Residue Substitutions in a Minibinder for the Ribosomal Protein uS9

The target is the small ribosomal subunit protein uS9, a component of the ribosome's small subunit; the sequence used here may be one domain of it.

Target sequence: MPSKGPLQSVQVFGRKKTAVAVAHCKRGNGLIKVNGRPLEMIEPRTLQYKLLEPVLLLGKECFAGVDIRVRVKGGGHVAQIYAIRQSISKALVAYYQKYVPICEKGCSVNICWW

The site on the target is mostly helical. One helical stretch runs from Y49 to C62 and offers L57 and L58 beside the acidic E53 and E61. Another runs from Y82 to Q97, with R85, Q86 and S89 towards one end and L92, V93 and Y96 towards the other. Loop residues I102 and E104 and the chain's last two residues, W113 and W114, complete it. The surface is therefore largely greasy and aromatic, with a few charges set into it.

Structures and outcomes alike are computed, not measured: they are likely, but unverified, predictions from a structural model.

The binder is a 63-residue helical minibinder, and the starting design was the first incumbent.

Starting binder sequence: GEEEDERFLRRFRRNAIYAAKQGDIKLMLRIFMRHFRIAMKAGNPKLAVKIIETFMDTYVEYH

The two are predicted to dock like this:
Amino acid sequence: MPSKGPLQSVQVFGRKKTAVAVAHCKRGNGLIKVNGRPLEMIEPRTLQYKLLEPVLLLGKECFAGVDIRVRVKGGGHVAQIYAIRQSISKALVAYYQKYVPICEKGCSVNICWW
Amino acid sequence: GEEEDERFLRRFRRNAIYAAKQGDIKLMLRIFMRHFRIAMKAGNPKLAVKIIETFMDTYVEYH
Repeated sequence: MPSKGPLQSVQVFGRKKTAVAVAHCKRGNGLIKVNGRPLEMIEPRTLQYKLLEPVLLLGKECFAGVDIRVRVKGGGHVAQIYAIRQSISKALVAYYQKYVPICEKGCSVNICWW
Repeated sequence: GEEEDERFLRRFRRNAIYAAKQGDIKLMLRIFMRHFRIAMKAGNPKLAVKIIETFMDTYVEYH
């Protein structure tokens, strides 16, 4: 993939009730942060696994090449968790659609899901 | 269009719930990957995200 020129990035939104999460996904080294904190530090810890569901479902390898930074506002703690989860899922999908070519032949996509 | 996407998603949801009721997690994942790949190949990221969300919500019902 060409790495010269403008940085590969996307911006997406996740929502649950009144909670809004804005995710910025760019080419990077597998960083995921929410409101400036690592994903592991998000409270309540009993819901932390919900933030990991997209990573586990799609595979850690798909996230290894991107940095995802999320800002969340509004709603309660549960609604924010769901908004964050949605924003992470949307960000990866949008990034891959825009910057990772998916072709029928000659692509090294057999490690991912297609 | 949007109607075709909703029919596709409804079909996915129905099939995923059926596999979940049978306790067949491998079938659920195969159904997920098939539908997700179709959506991504078609260049339909909104549908792909909805498939992810539907699967995650359906999977939780087996805990």

Its second and third helices faced the target. On helix 2, F32 and F36 packed against target L58, R37 against W114 and M40 against V93. On helix 3, V49 lay on K90 and V93, F55 on L57, and M56 on E53, P54 and R85, while E53 hydrogen-bonded to Q86 and D57 formed a salt bridge with R85.

The first round tried K41I + E53G, one substitution on each of the binder's helices 2 and 3. With the pair swapped in, the binder was predicted to end up much weaker. K41 had made no steady contact with the target, whereas E53 had hydrogen-bonded to and packed on target Q86. The model could not settle on a placement for the variant, so no new contacts can be read. Glycine has no side chain with which to replace glutamate's contact, which may have contributed. The starting design remained the incumbent.

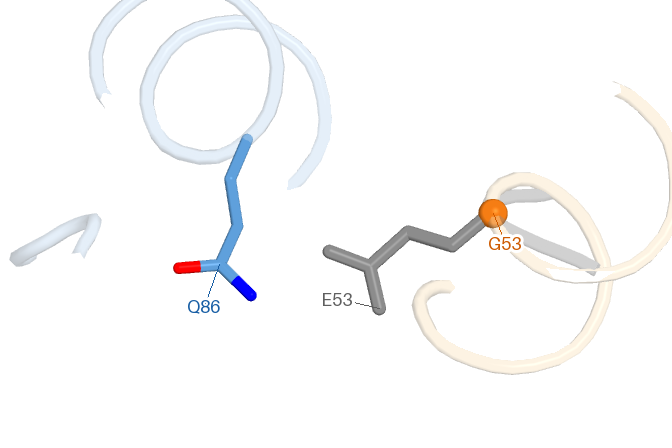
Close-up of E53G near target Q86, with the variant laid onto the earlier design's pose; the old side chain is gray, the new one orange and the target's residues blue. Only one of the repeated predictions is pictured each time, with dashes for its possible hydrogen bonds; only those that persist from model to model count as bonds in the text.

The next round tried L29R + R37L, both on helix 2. Within the binder, this change was predicted to increase affinity for the target. L29 had only grazed target L57; R29 packed on it and formed a salt bridge with E61, a pairing of opposite charges that plausibly helped. L37 kept the contact with W114. The pose also shifted: I25 gained L57, M40 gained Y96, and F32 exchanged L57 for C62, while F36 and I52 lost L58. The two effects cannot be separated. Both substitutions were carried forward.

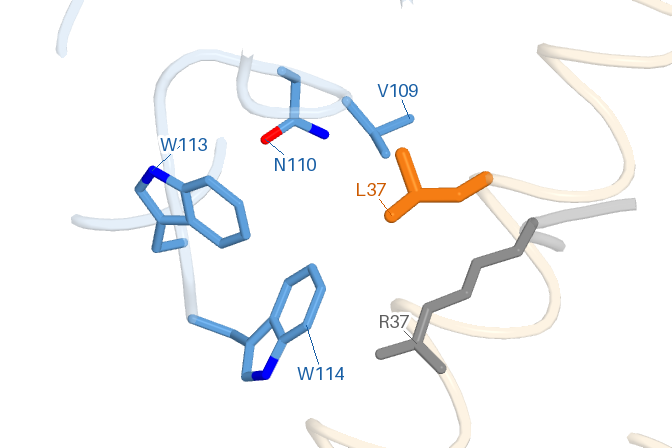
Close-up of R37L, with target residues V109, N110, W113 and W114.

M40N + V60Y followed, on helices 2 and 3. Provided both were present, the binder's hold on the target was predicted to loosen. M40 had packed on target V93, Y96, Q97 and I102, and N40 kept only a hydrogen bond to Q97. V60 had rested on Y49, K50 and P54; Y60 met K50 and L51 instead. Asparagine is shorter and more polar than methionine, so it was probably a poorer match for the greasy part of this surface. The incumbent stood.

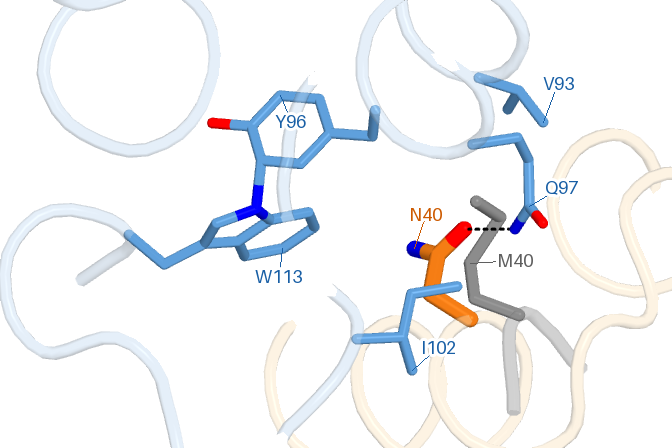
Close-up of M40N, with target residues V93, Y96, Q97, I102 and W113.

The following round combined F36W + L37R on helix 2 with P45A at the start of helix 3; L37R restored the original arginine. With these swapped in, the binder was predicted to end up stronger. F36 had packed on target V93 alone, while W36 reached C62, L92, V93, Y96 and W113. R37 packed on both W113 and W114, where L37 had met only W114. A45 merely grazed V93 and Q97, but the backbone of G43 gained a hydrogen bond to Q97. M40 lost Q97 and I102. Tryptophan's larger aromatic surface is a likely contributor, though not an isolated one. All three substitutions joined the incumbent.

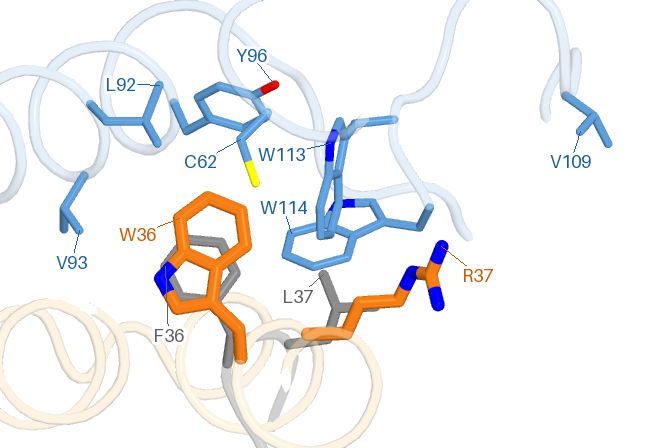
Close-up of F36W and L37R, with target residues C62, L92, V93, Y96, V109, W113 and W114.

E53M + F55W + M56V then altered three positions on helix 3. The change was predicted to decrease the binder's affinity for the target by a large margin. M53 packed on target R85 and Q86, which E53 had only brushed along with S89. W55 kept L58 but lost L57, and V56 still packed on P54 and R85. Elsewhere, M33 lost E61, W36 lost C62, and the G43 backbone lost its hydrogen bond to Q97. These losses seem modest beside so large a drop, and the contacts do not fully explain it. The incumbent was unchanged.

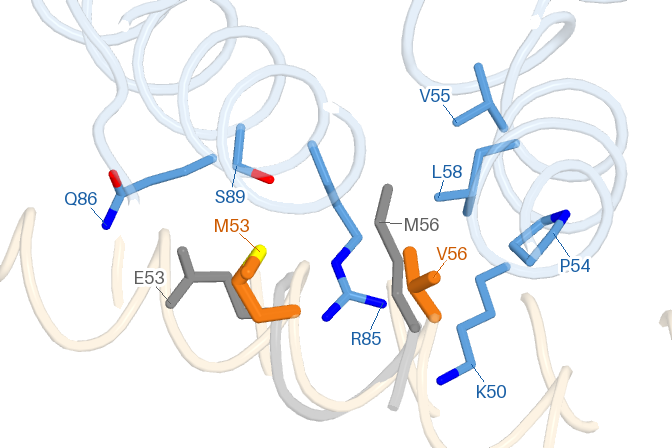
Close-up of M56V and E53M, with target residues K50, P54, V55, L58, R85, Q86 and S89.

The next round paired R29L on helix 2, a return to the original leucine, with E53M on helix 3. Provided both were present, the binder's hold was predicted to tighten. L29 gave up the salt bridge to target E61 and packed on L57. M53 packed on R85, Q86 and S89, all of which E53 had barely met. V60 gained P54, while M33 lost E61 and Y59 lost a hydrogen bond to the target's own E53. Methionine's long, nonpolar chain may have supplied the firmer packing, but the round does not say which substitution mattered. Both were carried forward.

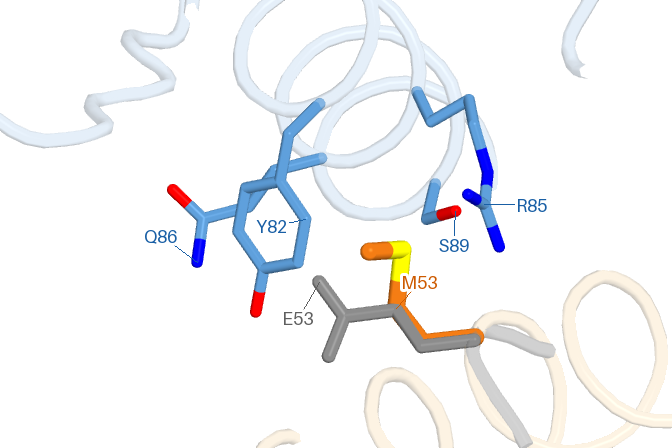
Close-up of E53M, with target residues Y82, R85, Q86 and S89.

R37W + G43S + M53S touched helix 2, the loop after it and helix 3. With these swapped in, the binder was predicted to end up weaker. The side chain of R37 had hydrogen-bonded to the backbone of target W113 and packed on W113 and W114; W37 packed only on I102. S43 grazed Q97 much as G43 had. M53 had packed on R85, Q86 and S89, whereas S53 touched just R85 and S89, and those lightly. Serine is much smaller than methionine, which probably cost packing there. The incumbent stood.

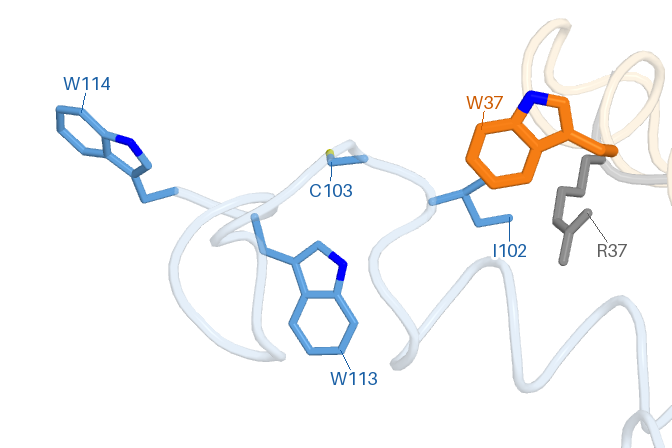
Close-up of R37W, with target residues I102, C103, W113 and W114.

I52Y + D57F came next, both on helix 3. Within the binder, this change was predicted to decrease affinity for the target sharply. In the incumbent, I52 packed on target S89 and D57 held a salt bridge with R85. The variant gave no reliable placement, so its contacts are unknown. Phenylalanine carries no charge to pair with R85, a plausible part of the loss. Neither substitution was kept.

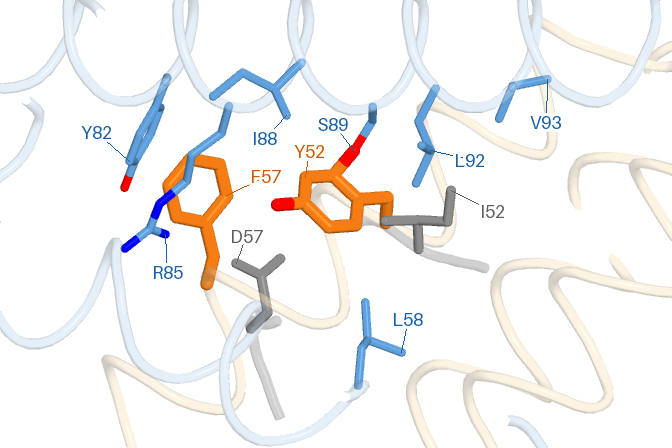
Close-up of I52Y and D57F, with target residues L58, Y82, R85, I88, S89, L92 and V93.

R37F + A48L changed one position on each of helices 2 and 3. Provided both were present, the binder's hold was predicted to loosen. F37 packed on target I102 and K105 and lost R37's contacts with W113 and W114. L48 kept V93 and added Q97. Y59 gained a hydrogen bond to E53, but M40 lost V93, K41 lost I102 and V49 lost S89. Phenylalanine's side chain cannot make the hydrogen bond that arginine had made, which may account for some of the decline. The incumbent remained.

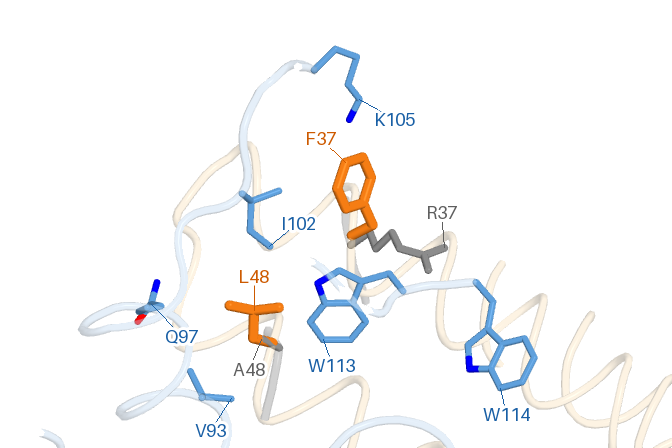
Close-up of R37F and A48L, with target residues V93, Q97, I102, K105, W113 and W114.

L29V + F32Y altered two neighboring contact positions on helix 2. With them swapped in, the binder was predicted to end up weaker. V29 packed on target L57, as L29 had, and also on E61. Y32 kept F32's contacts with L58 and C62. M33 gained E61 and W36 gained W114. The variant thus lost none of these contacts, and they do not explain its decline. The incumbent was kept.

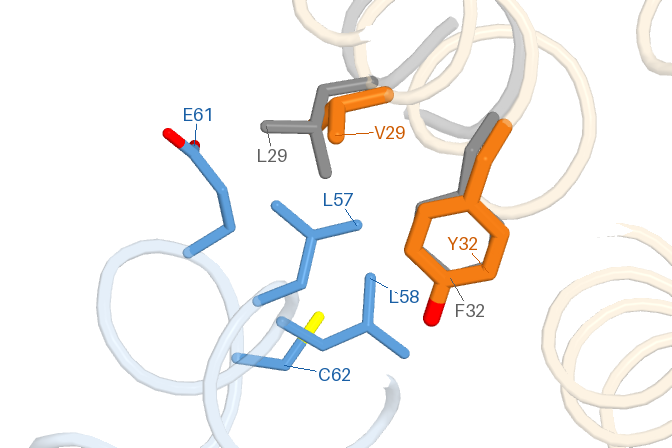
Close-up of L29V and F32Y, with target residues L57, L58, E61 and C62.

F32E + N44Q placed one substitution on helix 2 and one in the following loop. The change was predicted to decrease the binder's affinity greatly. F32 had packed on target L58 and C62, while N44 had only skimmed Q97. The model found no dependable placement for the variant. A negative charge where phenylalanine met a greasy leucine is a likely source of trouble, though N44Q was present too. The incumbent stood.

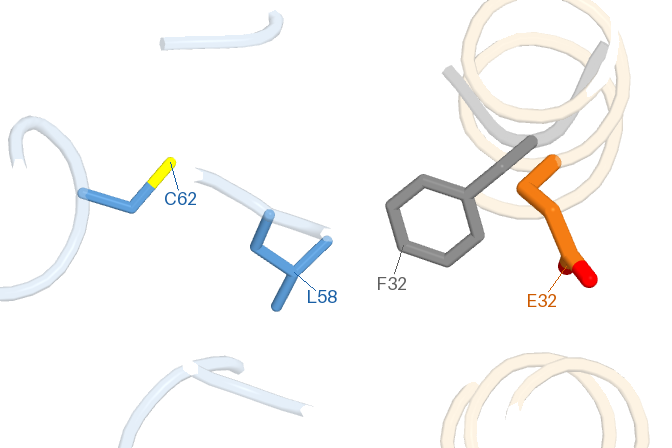
Close-up of F32E, with target residues L58 and C62.

R37Q + K41M + D57Y changed two positions on helix 2 and one on helix 3. Provided all three were present, the binder's hold was predicted to loosen severely. The incumbent's R37 bonded to the backbone of target W113 and packed on W113 and W114, K41 packed on I102 and E104, and D57 paired with R85. No trustworthy placement emerged for the variant. Each substitution removed a charge, and the loss of aspartate opposite R85 may have mattered. None was retained.

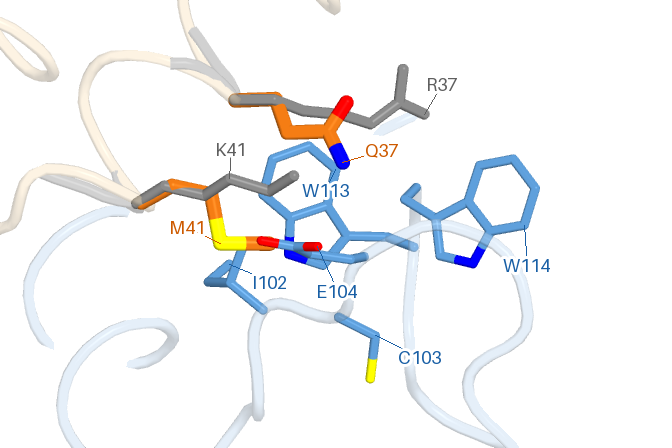
Close-up of K41M and R37Q, with target residues I102, C103, E104, W113 and W114 and the variant laid onto the earlier design's pose.

I52T + F55M + M56R all fell on helix 3. With them swapped in, the binder was predicted to end up far weaker. I52 had packed on target S89, F55 on L57 and L58, and M56 on P54, L58 and R85. The variant's position could not be predicted reliably. M56R would bring a positive charge to a place where the incumbent met the positive R85, so repulsion is a reasonable suspicion. The incumbent was unchanged.

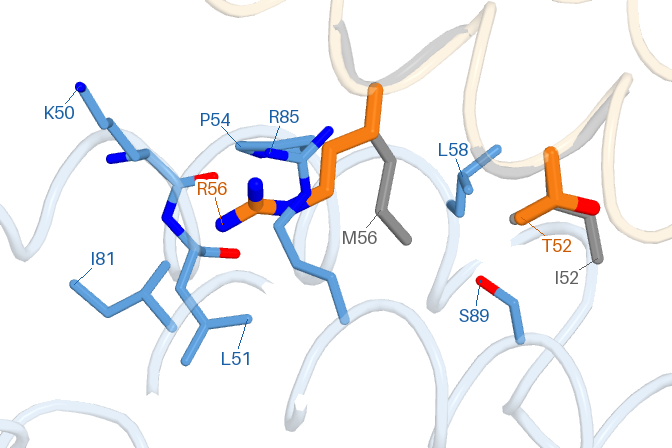
Close-up of M56R and I52T, with target residues K50, L51, P54, L58, I81, R85 and S89 and the variant laid onto the earlier design's pose.

R37A + D57Y again changed helices 2 and 3. Within the binder, this change was predicted to cause a large decrease in affinity. A37 only grazed target I102 and I111, losing everything R37 had made with W113 and W114. Y57 replaced the salt bridge to R85 with a hydrogen bond and packing, and also packed on Y82. K41 lost I102 and M53 lost S89. Alanine is probably too small to stand in for arginine here, but D57Y may share the blame. The incumbent stood.

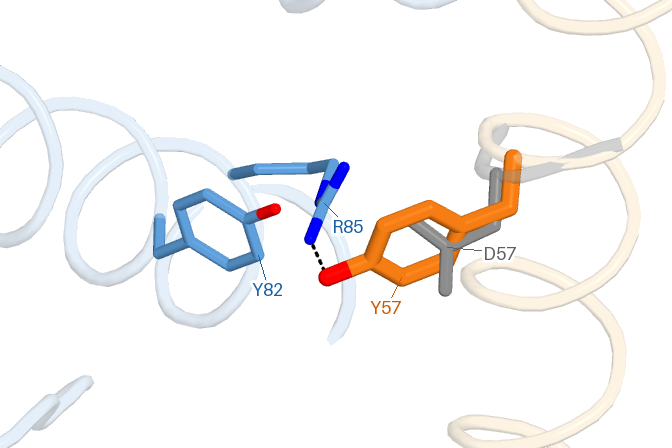
Close-up of D57Y, with target residues Y82 and R85.

W36V + Y59N took an aromatic residue from each of helices 2 and 3. Provided both were present, the binder's hold was predicted to loosen greatly. W36 had packed on target L92, V93, Y96 and W113; V36 kept only W113. Y59 had packed on E53, P54 and L57, and N59 made no steady contact. The pose shifted, giving A45 Q97, I52 L58 and M56 E53, but I25 lost L57, K41 lost I102 and A48 lost V93. Two smaller, non-aromatic side chains probably could not cover the same surface. Neither was kept.

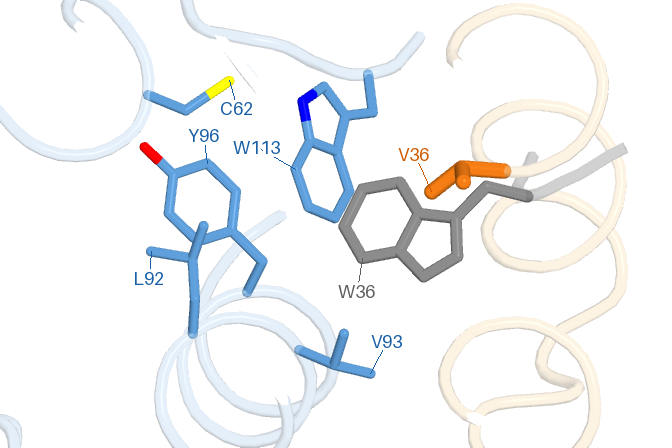
Close-up of W36V, with target residues C62, L92, V93, Y96 and W113.

F32I + I52L exchanged greasy side chains for other greasy ones on helices 2 and 3. With both swapped in, the binder was predicted to end up much weaker. F32 had packed on target L58 and C62, and I52 on S89. The model reached no firm placement for the variant. Isoleucine lacks phenylalanine's ring, but no contacts are available to show whether that was the cause. The incumbent remained.

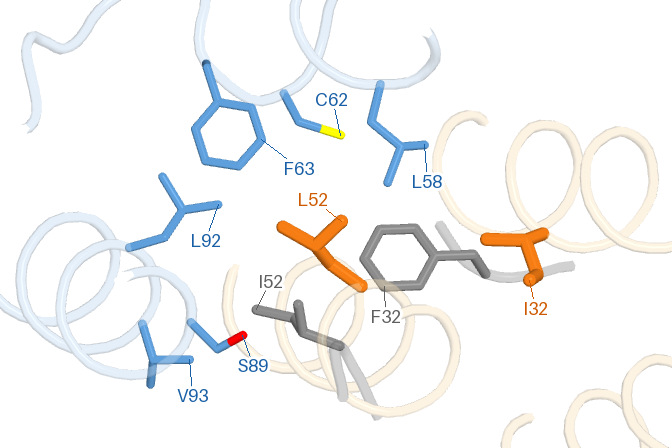
Close-up of I52L and F32I, with target residues L58, C62, F63, S89, L92 and V93.

R37Y + I52L + Y59D spanned helices 2 and 3. The change was predicted to decrease the binder's affinity by a wide margin. R37 had held target W113 and W114, I52 had packed on S89, and Y59 had covered E53, P54 and L57. Again the variant could not be placed with any assurance. Y59D would set a negative charge where the incumbent met the target's negative E53, a possible contributor among three. The incumbent stood.

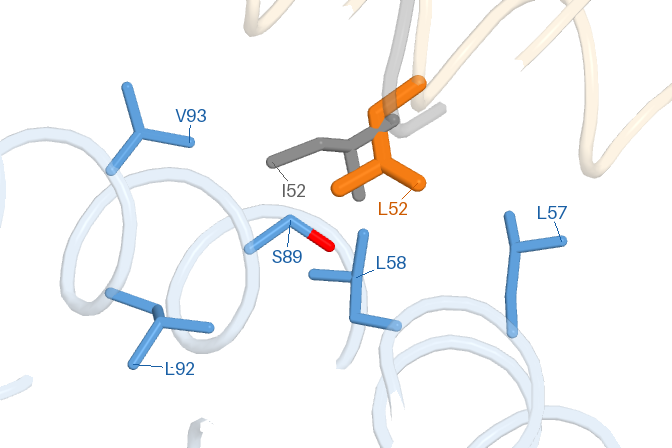
Close-up of I52L, with target residues L57, L58, S89, L92 and V93.

K41L + Y59Q also involved helices 2 and 3. Provided both were present, the binder's hold was predicted to loosen markedly. L41 kept target I102 but lost E104, and Q59 made no steady contact in place of Y59's packing on E53, P54 and L57. L29 lost L57, V49 lost S89 and V60 lost P54. Glutamine lacks tyrosine's aromatic ring, which may explain part of the lost packing. The incumbent was unchanged.

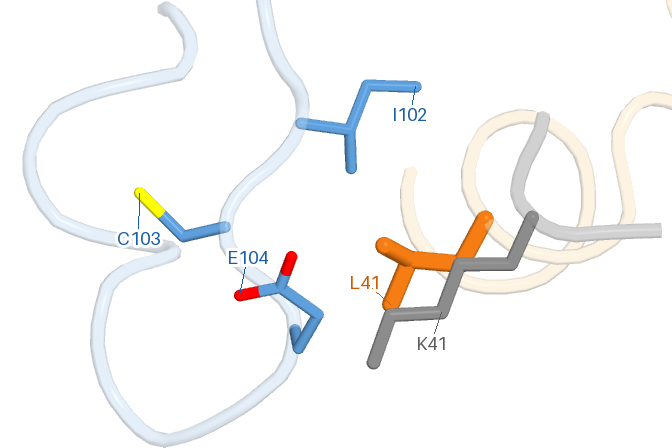
Close-up of K41L, with target residues I102, C103 and E104.

A45V + M53F + D57E altered three positions on helix 3. With these swapped in, the binder was predicted to end up far weaker. V45 packed on target V93 and Q97, which A45 had only grazed. F53 kept Q86 and S89 but lost R85, while E57 preserved the salt bridge to R85. Y59 gained a hydrogen bond to E53, and V49 lost S89. So small a change in contacts does not explain so large a predicted loss. None of the three was adopted.

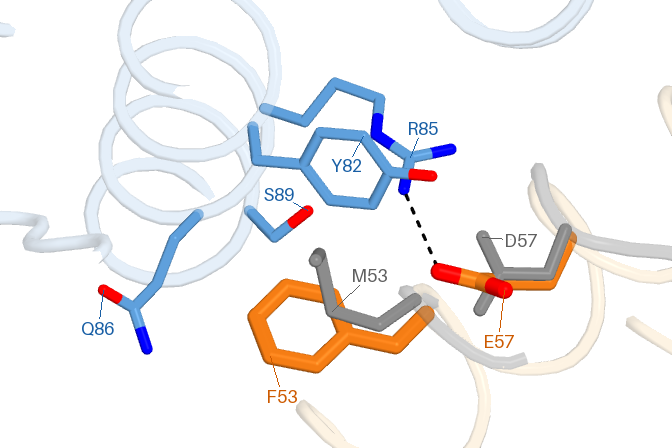
Close-up of M53F and D57E, with target residues Y82, R85, Q86 and S89.

The overall best was therefore the incumbent set by R29L + E53M. It differs from the starting design by F36W, P45A and E53M, since positions 29 and 37 returned to their original residues, and it is predicted to bind far more strongly than the start.

Final binder sequence: GEEEDERFLRRFRRNAIYAAKQGDIKLMLRIFMRHWRIAMKAGNAKLAVKIIMTFMDTYVEYH

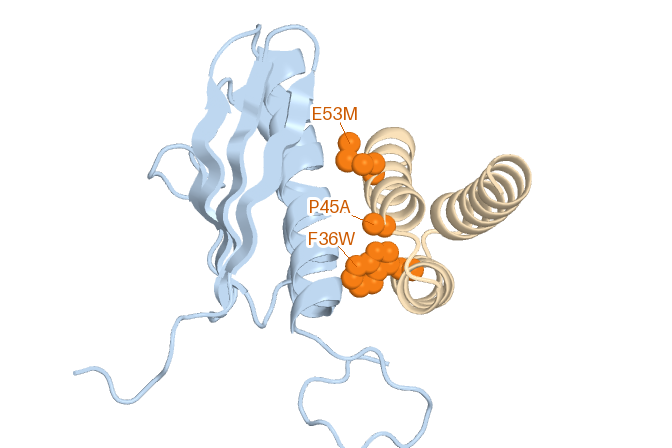
The whole final complex, with the target pale blue, the binder pale orange and the side chains that differ from the start shown as orange spheres.

What this target appears to want is a broad greasy and aromatic face with a few well-placed charges. Every round combined substitutions, so these lessons describe what the predictions favor, not the proven effect of any one residue.

On the binder's helix 2, they favor a large aromatic at position 36, where tryptophan covers target L92, V93, Y96 and W113; valine there appeared in a much weaker variant. Phenylalanine is favored at 32, against L58 and C62, over tyrosine, isoleucine or glutamate, and methionine at 40 over asparagine. Arginine suits 37, beside W113 and W114. Leucine was tolerated there in one improved round, but tryptophan, phenylalanine, glutamine, alanine and tyrosine all came with losses. Lysine at 41, near I102 and E104, was never replaced successfully. Position 29 is more forgiving, since both leucine and arginine featured in improvements.

On helix 3, methionine at 53 is favored against R85, Q86 and S89, though it also appeared in a failed combination, and glycine, serine and phenylalanine fared poorly in theirs. Aspartate at 57 answers R85; even glutamate, which kept the salt bridge, came in a much weaker variant. Tyrosine at 59 covers E53, P54 and L57, and its polar or acidic replacements accompanied large losses. Isoleucine at 52, phenylalanine at 55 and methionine at 56 are also best left alone on present evidence.

The predictions advise against small or polar side chains where the binder meets the greasy surface, against acids facing L58 or E53, and against a positive charge next to R85. They also caution against assuming that a similar side chain, or an unchanged set of contacts, will preserve binding.